# Reading mutations in a nanobody against SUMO

The target is small ubiquitin-related modifier (SUMO), a protein that cells attach to other proteins to regulate them. The site spans a helix and the strand beside it.

Target sequence: MSEEKPKEGVKTENDHINLKVAGQDGSVVQFKIKRHTPLSKLMKAYCERQGLSIRQIRFRFDGQPINETDTPAQLEMEDEDTIDVFQQQTGGNILKGVVFSF

Starting nanobody: DVQLQESGGGSVQAGGSLTLSCTASGLTYGIYLMGWYRQAPGKERELIATINDGGRTTYKDSVQGRFIITRDNTGDNTKSTVTLQMNRLKPEDTAVYYCNTLNLYTVEETWGQGTRVTVSS

A model of the two together, with the target as the first chain:
């Protein structure tokens, strides 16, 4: 099939990447964001789409916590990379309550 | 490109009511969370109310029960109007009020220019 977008390989700041956000329940939510967008915006959007409180979950990339001011560019994320979501925890697995309370 | 137009600001005495309106146009890709922020002189901008595509709302505690956010997504998916009914206004509600949209897929954010609300005692 045709390529959807020719890559503007030249210095354009409209360079978007596709990111996946994976929950411990096997769910995957996709985003298409600019590489300089603060990941706090993705975290906010994820919580809204999933009906979750950001204070009850944590986000990790390559096993490392994501700070709210980090950007995909700063963390050297590439297209189709995955961010992992965990319930806020004190060192153990959390059985998900994220699908109830509706 | 999303564009926001706020209206409805003005001056009112304490205890009064105002209705703010925000018309968003250029909504194309994705699902949008819409909301209102305010910024009082010398303070940081704060989120006061949101409404999602399905009508679910959130409110900051200080406005809960006094402010009502509603949203009309007419059949033309390129436009949406969000309204903030502000009742029982207090001098502490004096601020510039900003409409905001967040695309929940691209996380692009758009801000209105703001509309000033002044509540005199």
């Amino acid at each position: 099939m045709s390529e959807e977008k020719p890559k503007e390989g030249v210095k354009t700041e409209n360079d978007h990447i596709n990111l996946k956000v994976a929950g411990q329940d096997g769910s995957v939510v996709q985003f298409k964001i600019k590489r300089h967008t603060p990941l706090s915006k993705l975290m906010k959007a994820y919580c809204e789409r999933q009906g979750l409180s950001i204070r009850q979950i944590r986000f990790r990339f390559d096993g490392q916590p994501i700070n709210e001011t980090d950007t995909p560019a700063q963390l050297e994320m590439e297209d189709e990379d995955t961010i992992d979501v965990f319930q806020q925890q004190t060192g153990g697995n959390i059985l998900k309550g994220v699908v109830f309370s509706f | 490109d999303v564009q926001l137009q706020e209206s409805g600001g003005g001056s009112v005495q304490a205890g009064g009511s105002l209705t703010l309106s925000c018309t968003a146009s250029g909504l194309t890709y994705g699902i949008y969370l819409m909301g209102w922020y305010r910024q009082a002189p010398g303070k940081e901008r704060e989120l006061i109310a949101t409404i999602n595509d399905g009508g679910r709302t959130t409110y900051k505690d200080s406005v809960q029960g006094r402010f009502i956010i509603t949203r009309d997504n007419t059949g033309d998916n390129t436009k949406s109007t969000v309204t903030l009914q502000m009742n029982r206004l207090k001098p502490e509600d004096t601020a510039v009020y900003y409409c905001n949209t967040l695309n929940l897929y691209t996380v692009e954010e758009t801000w209105g220019q703001g509309t000033r609300v002044t509540v005199s005692s």

Every structure and binding outcome here is a computed prediction, with no measurement behind it. Numbering runs sequentially along each chain rather than by an antibody scheme. Mutations are always in the binder, and each mutant is compared with the parent sequence, meaning the best design so far.

## 1. L104S and V107T

Q: Would you expect L104S with V107T to destabilise the complex?

A: Yes, it is predicted to be greatly destabilised. In the parent's CDR3 loop, Leu104 rests against target Ala45, Glu48 and Arg49, and Val107 against target Phe31, Ile33, Lys41 and Leu42. The mutant has no reliable pose. Hydroxyl groups probably suit these greasy contacts poorly, though neither mutation is isolated.

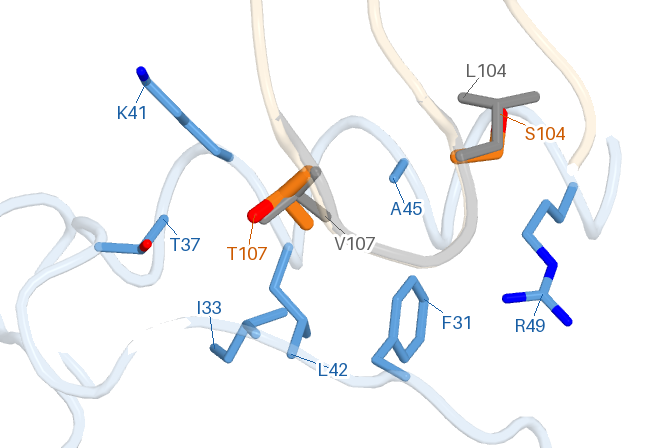
L104S and V107T on the parent's pose near target Phe31, Ile33, Ala45 and Arg49, with old side chains gray, new ones orange and target residues blue. Only one of the repeated predictions is pictured each time, with dashes for its possible hydrogen bonds; the text follows the consensus of the predictions, so the two can differ.

## 2. Y59I

Q: Should Y59I go into the affinity-maturation round?

A: It is optional; predicted binding is about the same. Neither tyrosine nor isoleucine at this CDR2 position keeps contact with the target. The parent stays.

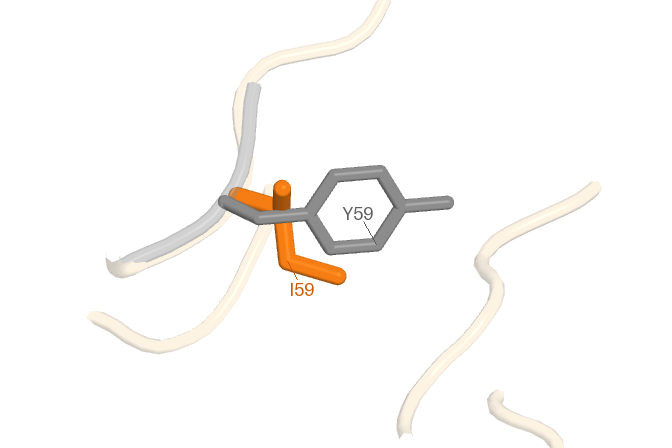
Y59I, with the old binder overlaid on the new pose and no target residue close enough to draw.

## 3. T106P

Q: What is the predicted effect of T106P on binding?

A: Negative, and strongly so. CDR3's Thr106 only grazes target Lys32 and Ile33, yet proline leaves no dependable pose. Its ring may distort the backbone next to binder Tyr105, which hydrogen-bonds, backbone to backbone, with target Lys32.

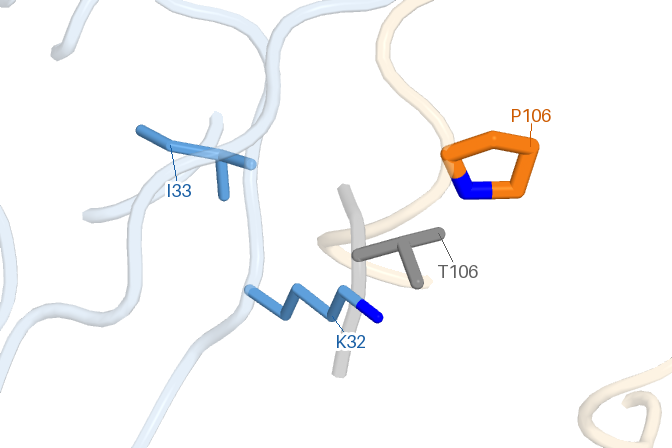
T106P on the parent's pose, beside target Lys32 and Ile33.

## 4. L33K and V107Q

Q: With L33K and V107Q, is predicted binding increased, decreased or unchanged?

A: Sharply decreased, with no convincing pose. CDR1's Leu33 lies against target Glu48, which lysine could in principle pair with. Glutamine, however, brings a polar amide to Val107's hydrophobic niche. Either mutation could be responsible.

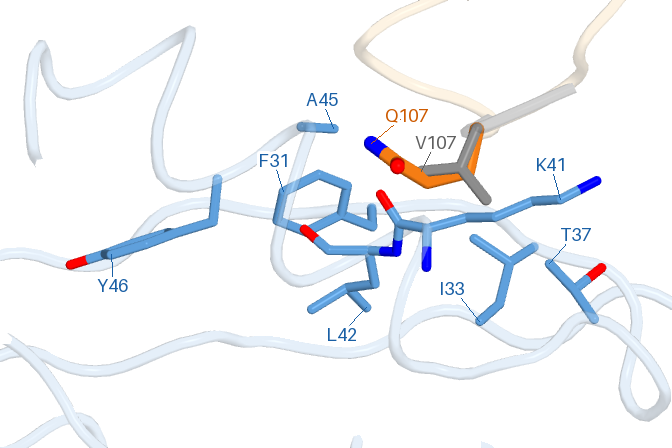
V107Q on the parent's pose, among target Phe31, Ile33, Lys41 and Leu42.

## 5. L104F, Y105S and E108W

Q: Do L104F, Y105S and E108W undermine what the parent does well?

A: Yes, predicted binding is far worse, and the pose is uncertain. Leu104 and Tyr105 both lean on target Arg49 in the parent, while Glu108 brushes target His16 and Lys34. Adding two bulky rings and removing another changes too much to single out a cause.

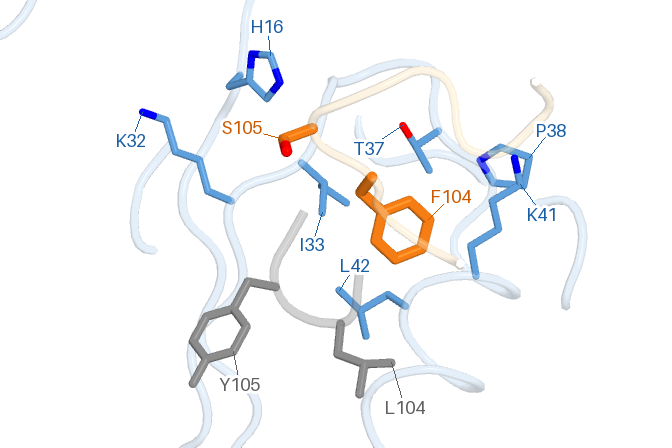
L104F and Y105S on the parent's pose, with target His16, Lys32, Ile33 and Lys41.

## 6. R56G and E109Y

Q: What happens to affinity when R56G and E109Y are introduced?

A: Predicted affinity falls steeply, and no trustworthy pose emerges. The parent has salt bridges from CDR2's Arg56 to target Glu48 and from CDR3's Glu109 to target Lys41. Removing both charges plausibly explains the drop.

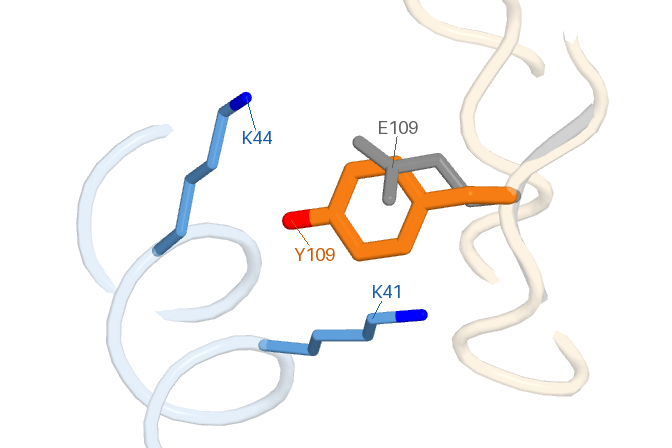
E109Y on the parent's pose, near target Lys41 and Lys44.

## 7. L104F

Q: Would you expect L104F alone to destabilise the complex?

A: Yes, the predicted loss is large, with no settled pose. Leu104 fits against the target helix and makes a backbone hydrogen bond to target Arg49. Phenylalanine is also hydrophobic, so size or shape is the likely problem.

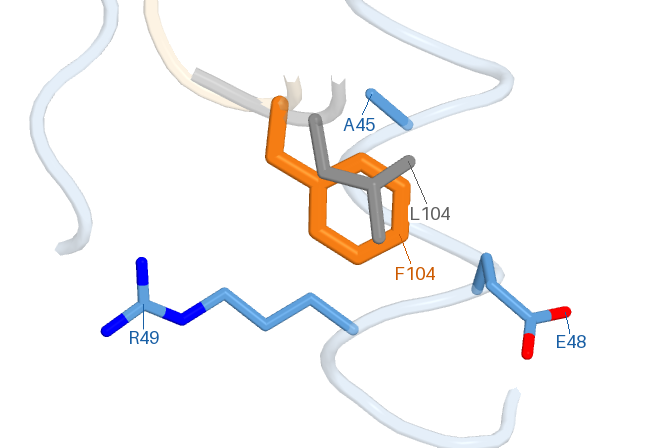
L104F beside target Ala45, Glu48 and Arg49.

## 8. E108S

Q: Does E108S belong in the affinity-maturation round?

A: It is optional; modelled binding seems unaffected. Serine gives up Glu108's faint contact with target His16 and Lys34, and the pose shifts. That contact appears dispensable, and the parent is kept.

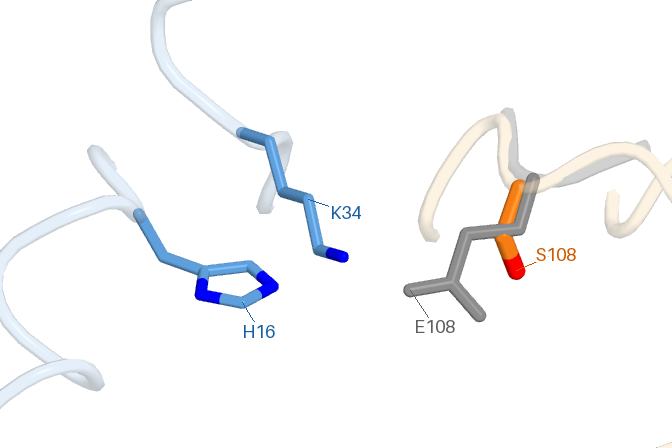
E108S near target His16 and Lys34.

## 9. Y105D

Q: How is Y105D predicted to affect binding?

A: Negatively, by a wide margin. Tyr105 packs against target Arg49 and pairs its backbone with target Lys32. Aspartate yields no credible pose despite those positive neighbours, suggesting that the ring's surface matters more than an opposite charge.

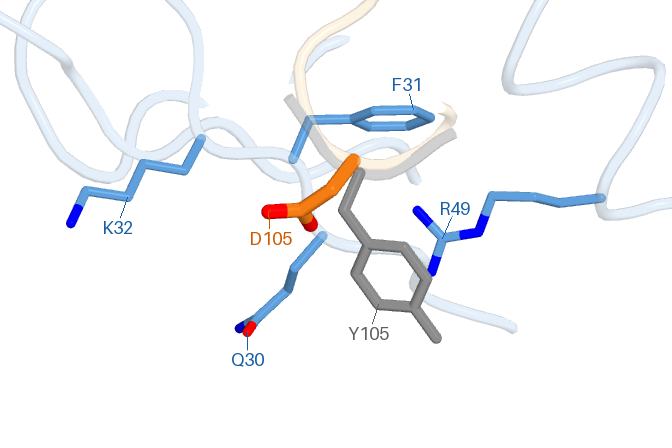
Y105D on the parent's pose, near target Gln30, Phe31, Lys32 and Arg49.

## 10. L102A and E109Q

Q: Do L102A and E109Q leave predicted binding increased, decreased or unchanged?

A: Greatly decreased, without a reliable pose. Alanine shortens CDR3's Leu102, which contacts target Lys44 and Ala45. Glutamine removes the charge that pairs Glu109 with target Lys41. Their effects cannot be separated here.

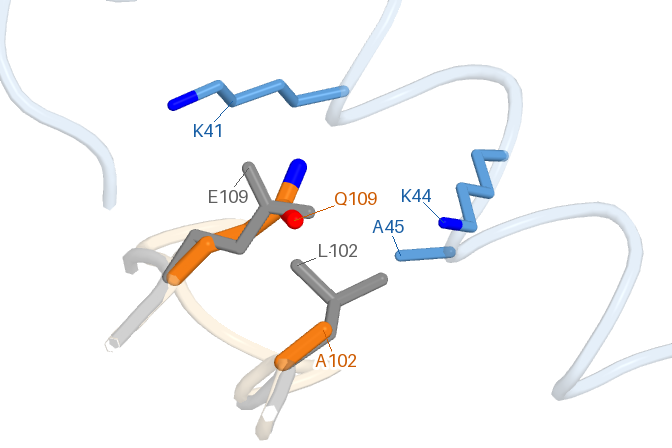
L102A and E109Q on the parent's pose, near target Lys41, Lys44 and Ala45.

## 11. I31V, L102V and V107I

Q: Do I31V, L102V and V107I undermine the parent's strengths?

A: No, they build on them, and predicted binding improves. The pose shifts, and Ile107 keeps target Phe31, Ile33 and Lys41 while trading target Leu42 for Thr37. Val102 loses steady contact, and CDR1 position 31 has none before or after. No single mutation can be credited, and all three enter the parent sequence.

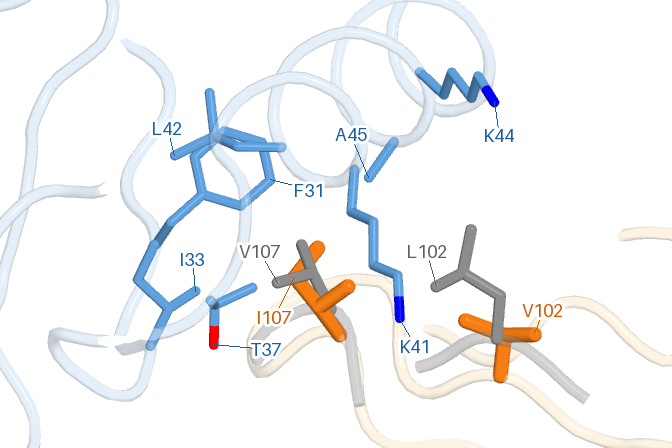
V107I and L102V near target Phe31, Ile33, Thr37, Lys41 and Ala45.

## 12. N52I and I107V

Q: What happens to affinity with N52I and I107V?

A: Predicted affinity rises. In CDR2, Asn52's hydrogen bond to target Glu48 gives way to Ile52's light touch on target Glu48 and Arg49, and Arg56 loses its salt bridge. The restored Val107 contacts just target Ile33 and Lys41 in this model. These losses do not explain the gain. Both mutations carry forward.

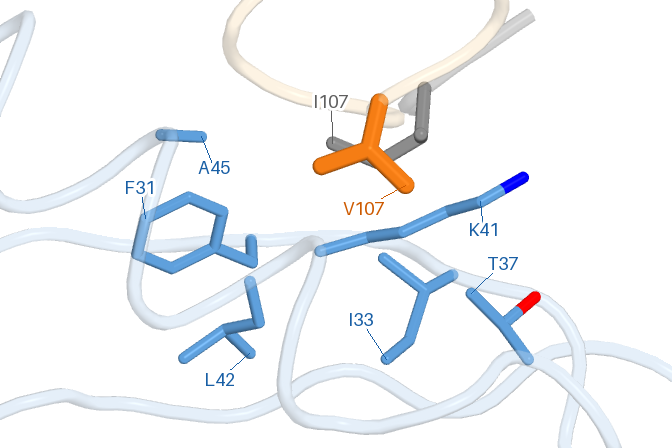
I107V among target Phe31, Ile33, Lys41 and Leu42.

## 13. T106Y

Q: Would you expect T106Y to destabilise the complex?

A: No, it is predicted to be stabilised. Where threonine skims target Lys32 and Ile33, tyrosine packs against target Lys11 and Lys32, probably using their long hydrocarbon stems. Binder Ile52 also settles onto target Glu48. This mutant becomes the parent.

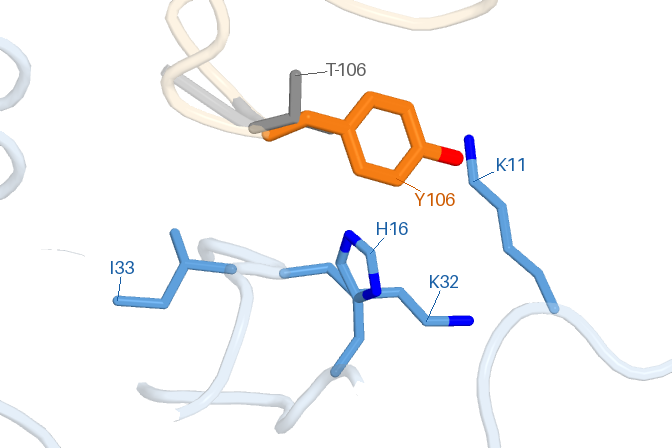
T106Y near target Lys11, His16, Lys32 and Ile33.

## 14. Y106W

Q: Should Y106W go into the affinity-maturation round?

A: No, it seems to undermine modelled binding badly. Tryptophan keeps target Lys32 but swaps target Lys11 for His16. Binder Tyr105 loses its packing on target Gln30, Phe31 and Lys32, perhaps displaced by the larger ring. Gains elsewhere do not compensate: Tyr105 meets target Arg49, Glu108 meets target His16, and Glu109 bridges to target Lys41.

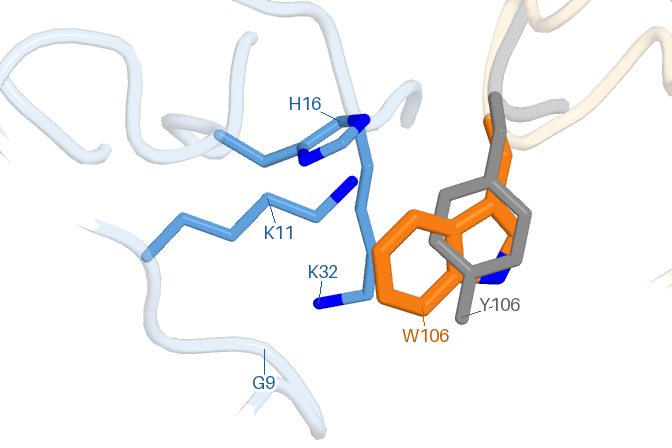
Y106W near target Lys11, His16 and Lys32.

## 15. V107D

Q: What is V107D's predicted effect on binding?

A: Negative, severely so, with no dependable pose. The parent's Val107 nestles among target Phe31, Ile33, Lys41 and Leu42. Burying a charge there is probably costly, even with a lysine nearby.

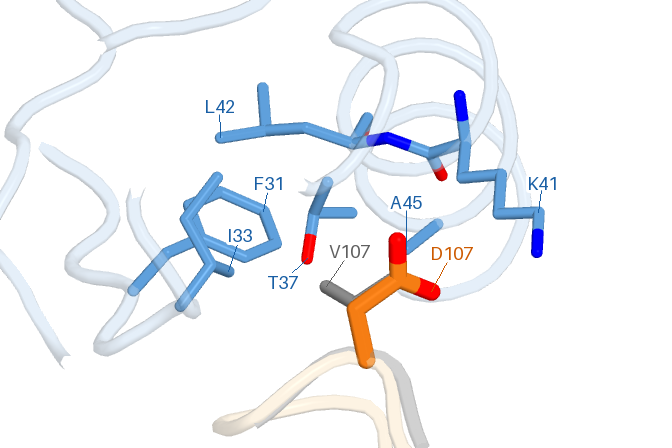
V107D on the parent's pose, among target Phe31, Ile33, Lys41 and Leu42.

## 16. Y105R and Y106V

Q: With Y105R and Y106V, is predicted binding increased, decreased or unchanged?

A: Much decreased. Arg105 retains the backbone hydrogen bond to target Lys32 but loses tyrosine's packing on target Gln30, Phe31 and Lys32. Val106 contacts target Lys32 but no longer Lys11. The backbone bond apparently cannot make up for losing both rings.

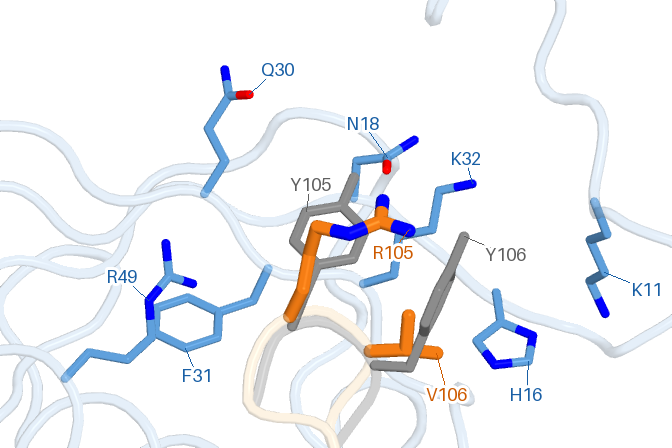
Y105R and Y106V near target Lys11, Gln30, Phe31 and Lys32.

## 17. L33V and L104A

Q: Do L33V and L104A undermine what the parent does well?

A: Yes, predicted binding is far weaker, and the pose is unresolved. Both leucines cover target Glu48, and Leu104 also reaches target Ala45 and Arg49. Shorter side chains may leave gaps along the helix, though neither mutation is tested alone.

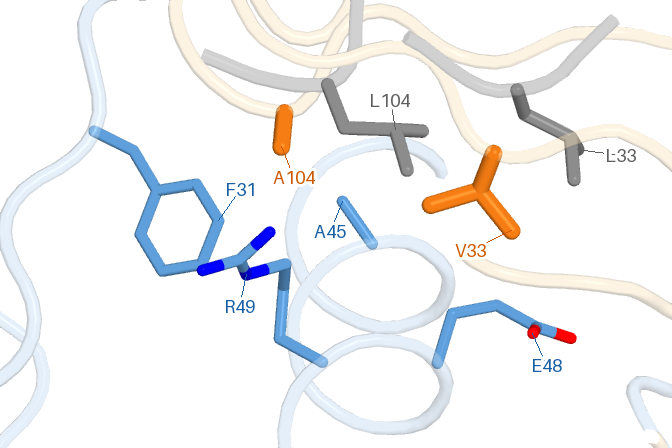
L33V and L104A on the parent's pose, near target Ala45, Glu48 and Arg49.

## What this target wants from a binder

The best design is mutant 13, which carries I31V, N52I, L102V and T106Y. It is predicted to bind far better than the start, with a confidently modelled interface.

Final sequence: DVQLQESGGGSVQAGGSLTLSCTASGLTYGVYLMGWYRQAPGKERELIATIIDGGRTTYKDSVQGRFIITRDNTGDNTKSTVTLQMNRLKPEDTAVYYCNTVNLYYVEETWGQGTRVTVSS

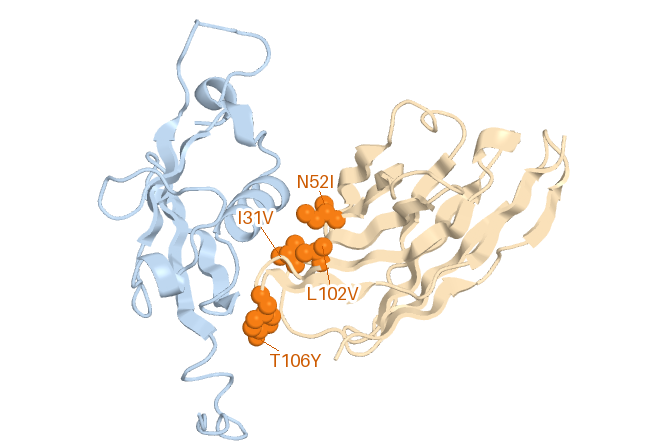
The final complex, with the target pale blue, the binder pale orange and side chains that differ from the start as orange spheres.

The predictions favor an interface carried by binder positions 104 to 107. Position 104 suits leucine against the target helix. Tyrosine at 105 covers target Gln30, Phe31 and Lys32 while pairing with the strand's backbone, and tyrosine at 106 reaches target Lys11 and Lys32. Position 107 suits a branched hydrophobic residue, valine or isoleucine, between strand and helix.

In support, binder Leu33 and Ile52 pack against target Glu48, and binder Arg56 hydrogen-bonds to its backbone. Binder positions 59 and 108 each tolerate the substitution tried.

The predictions argue against phenylalanine at 104, aspartate at 105 or 107, and proline or tryptophan at 106. Less certainly, because the evidence comes from combined mutations, they also disfavor shrinking Leu104 or making position 107 polar.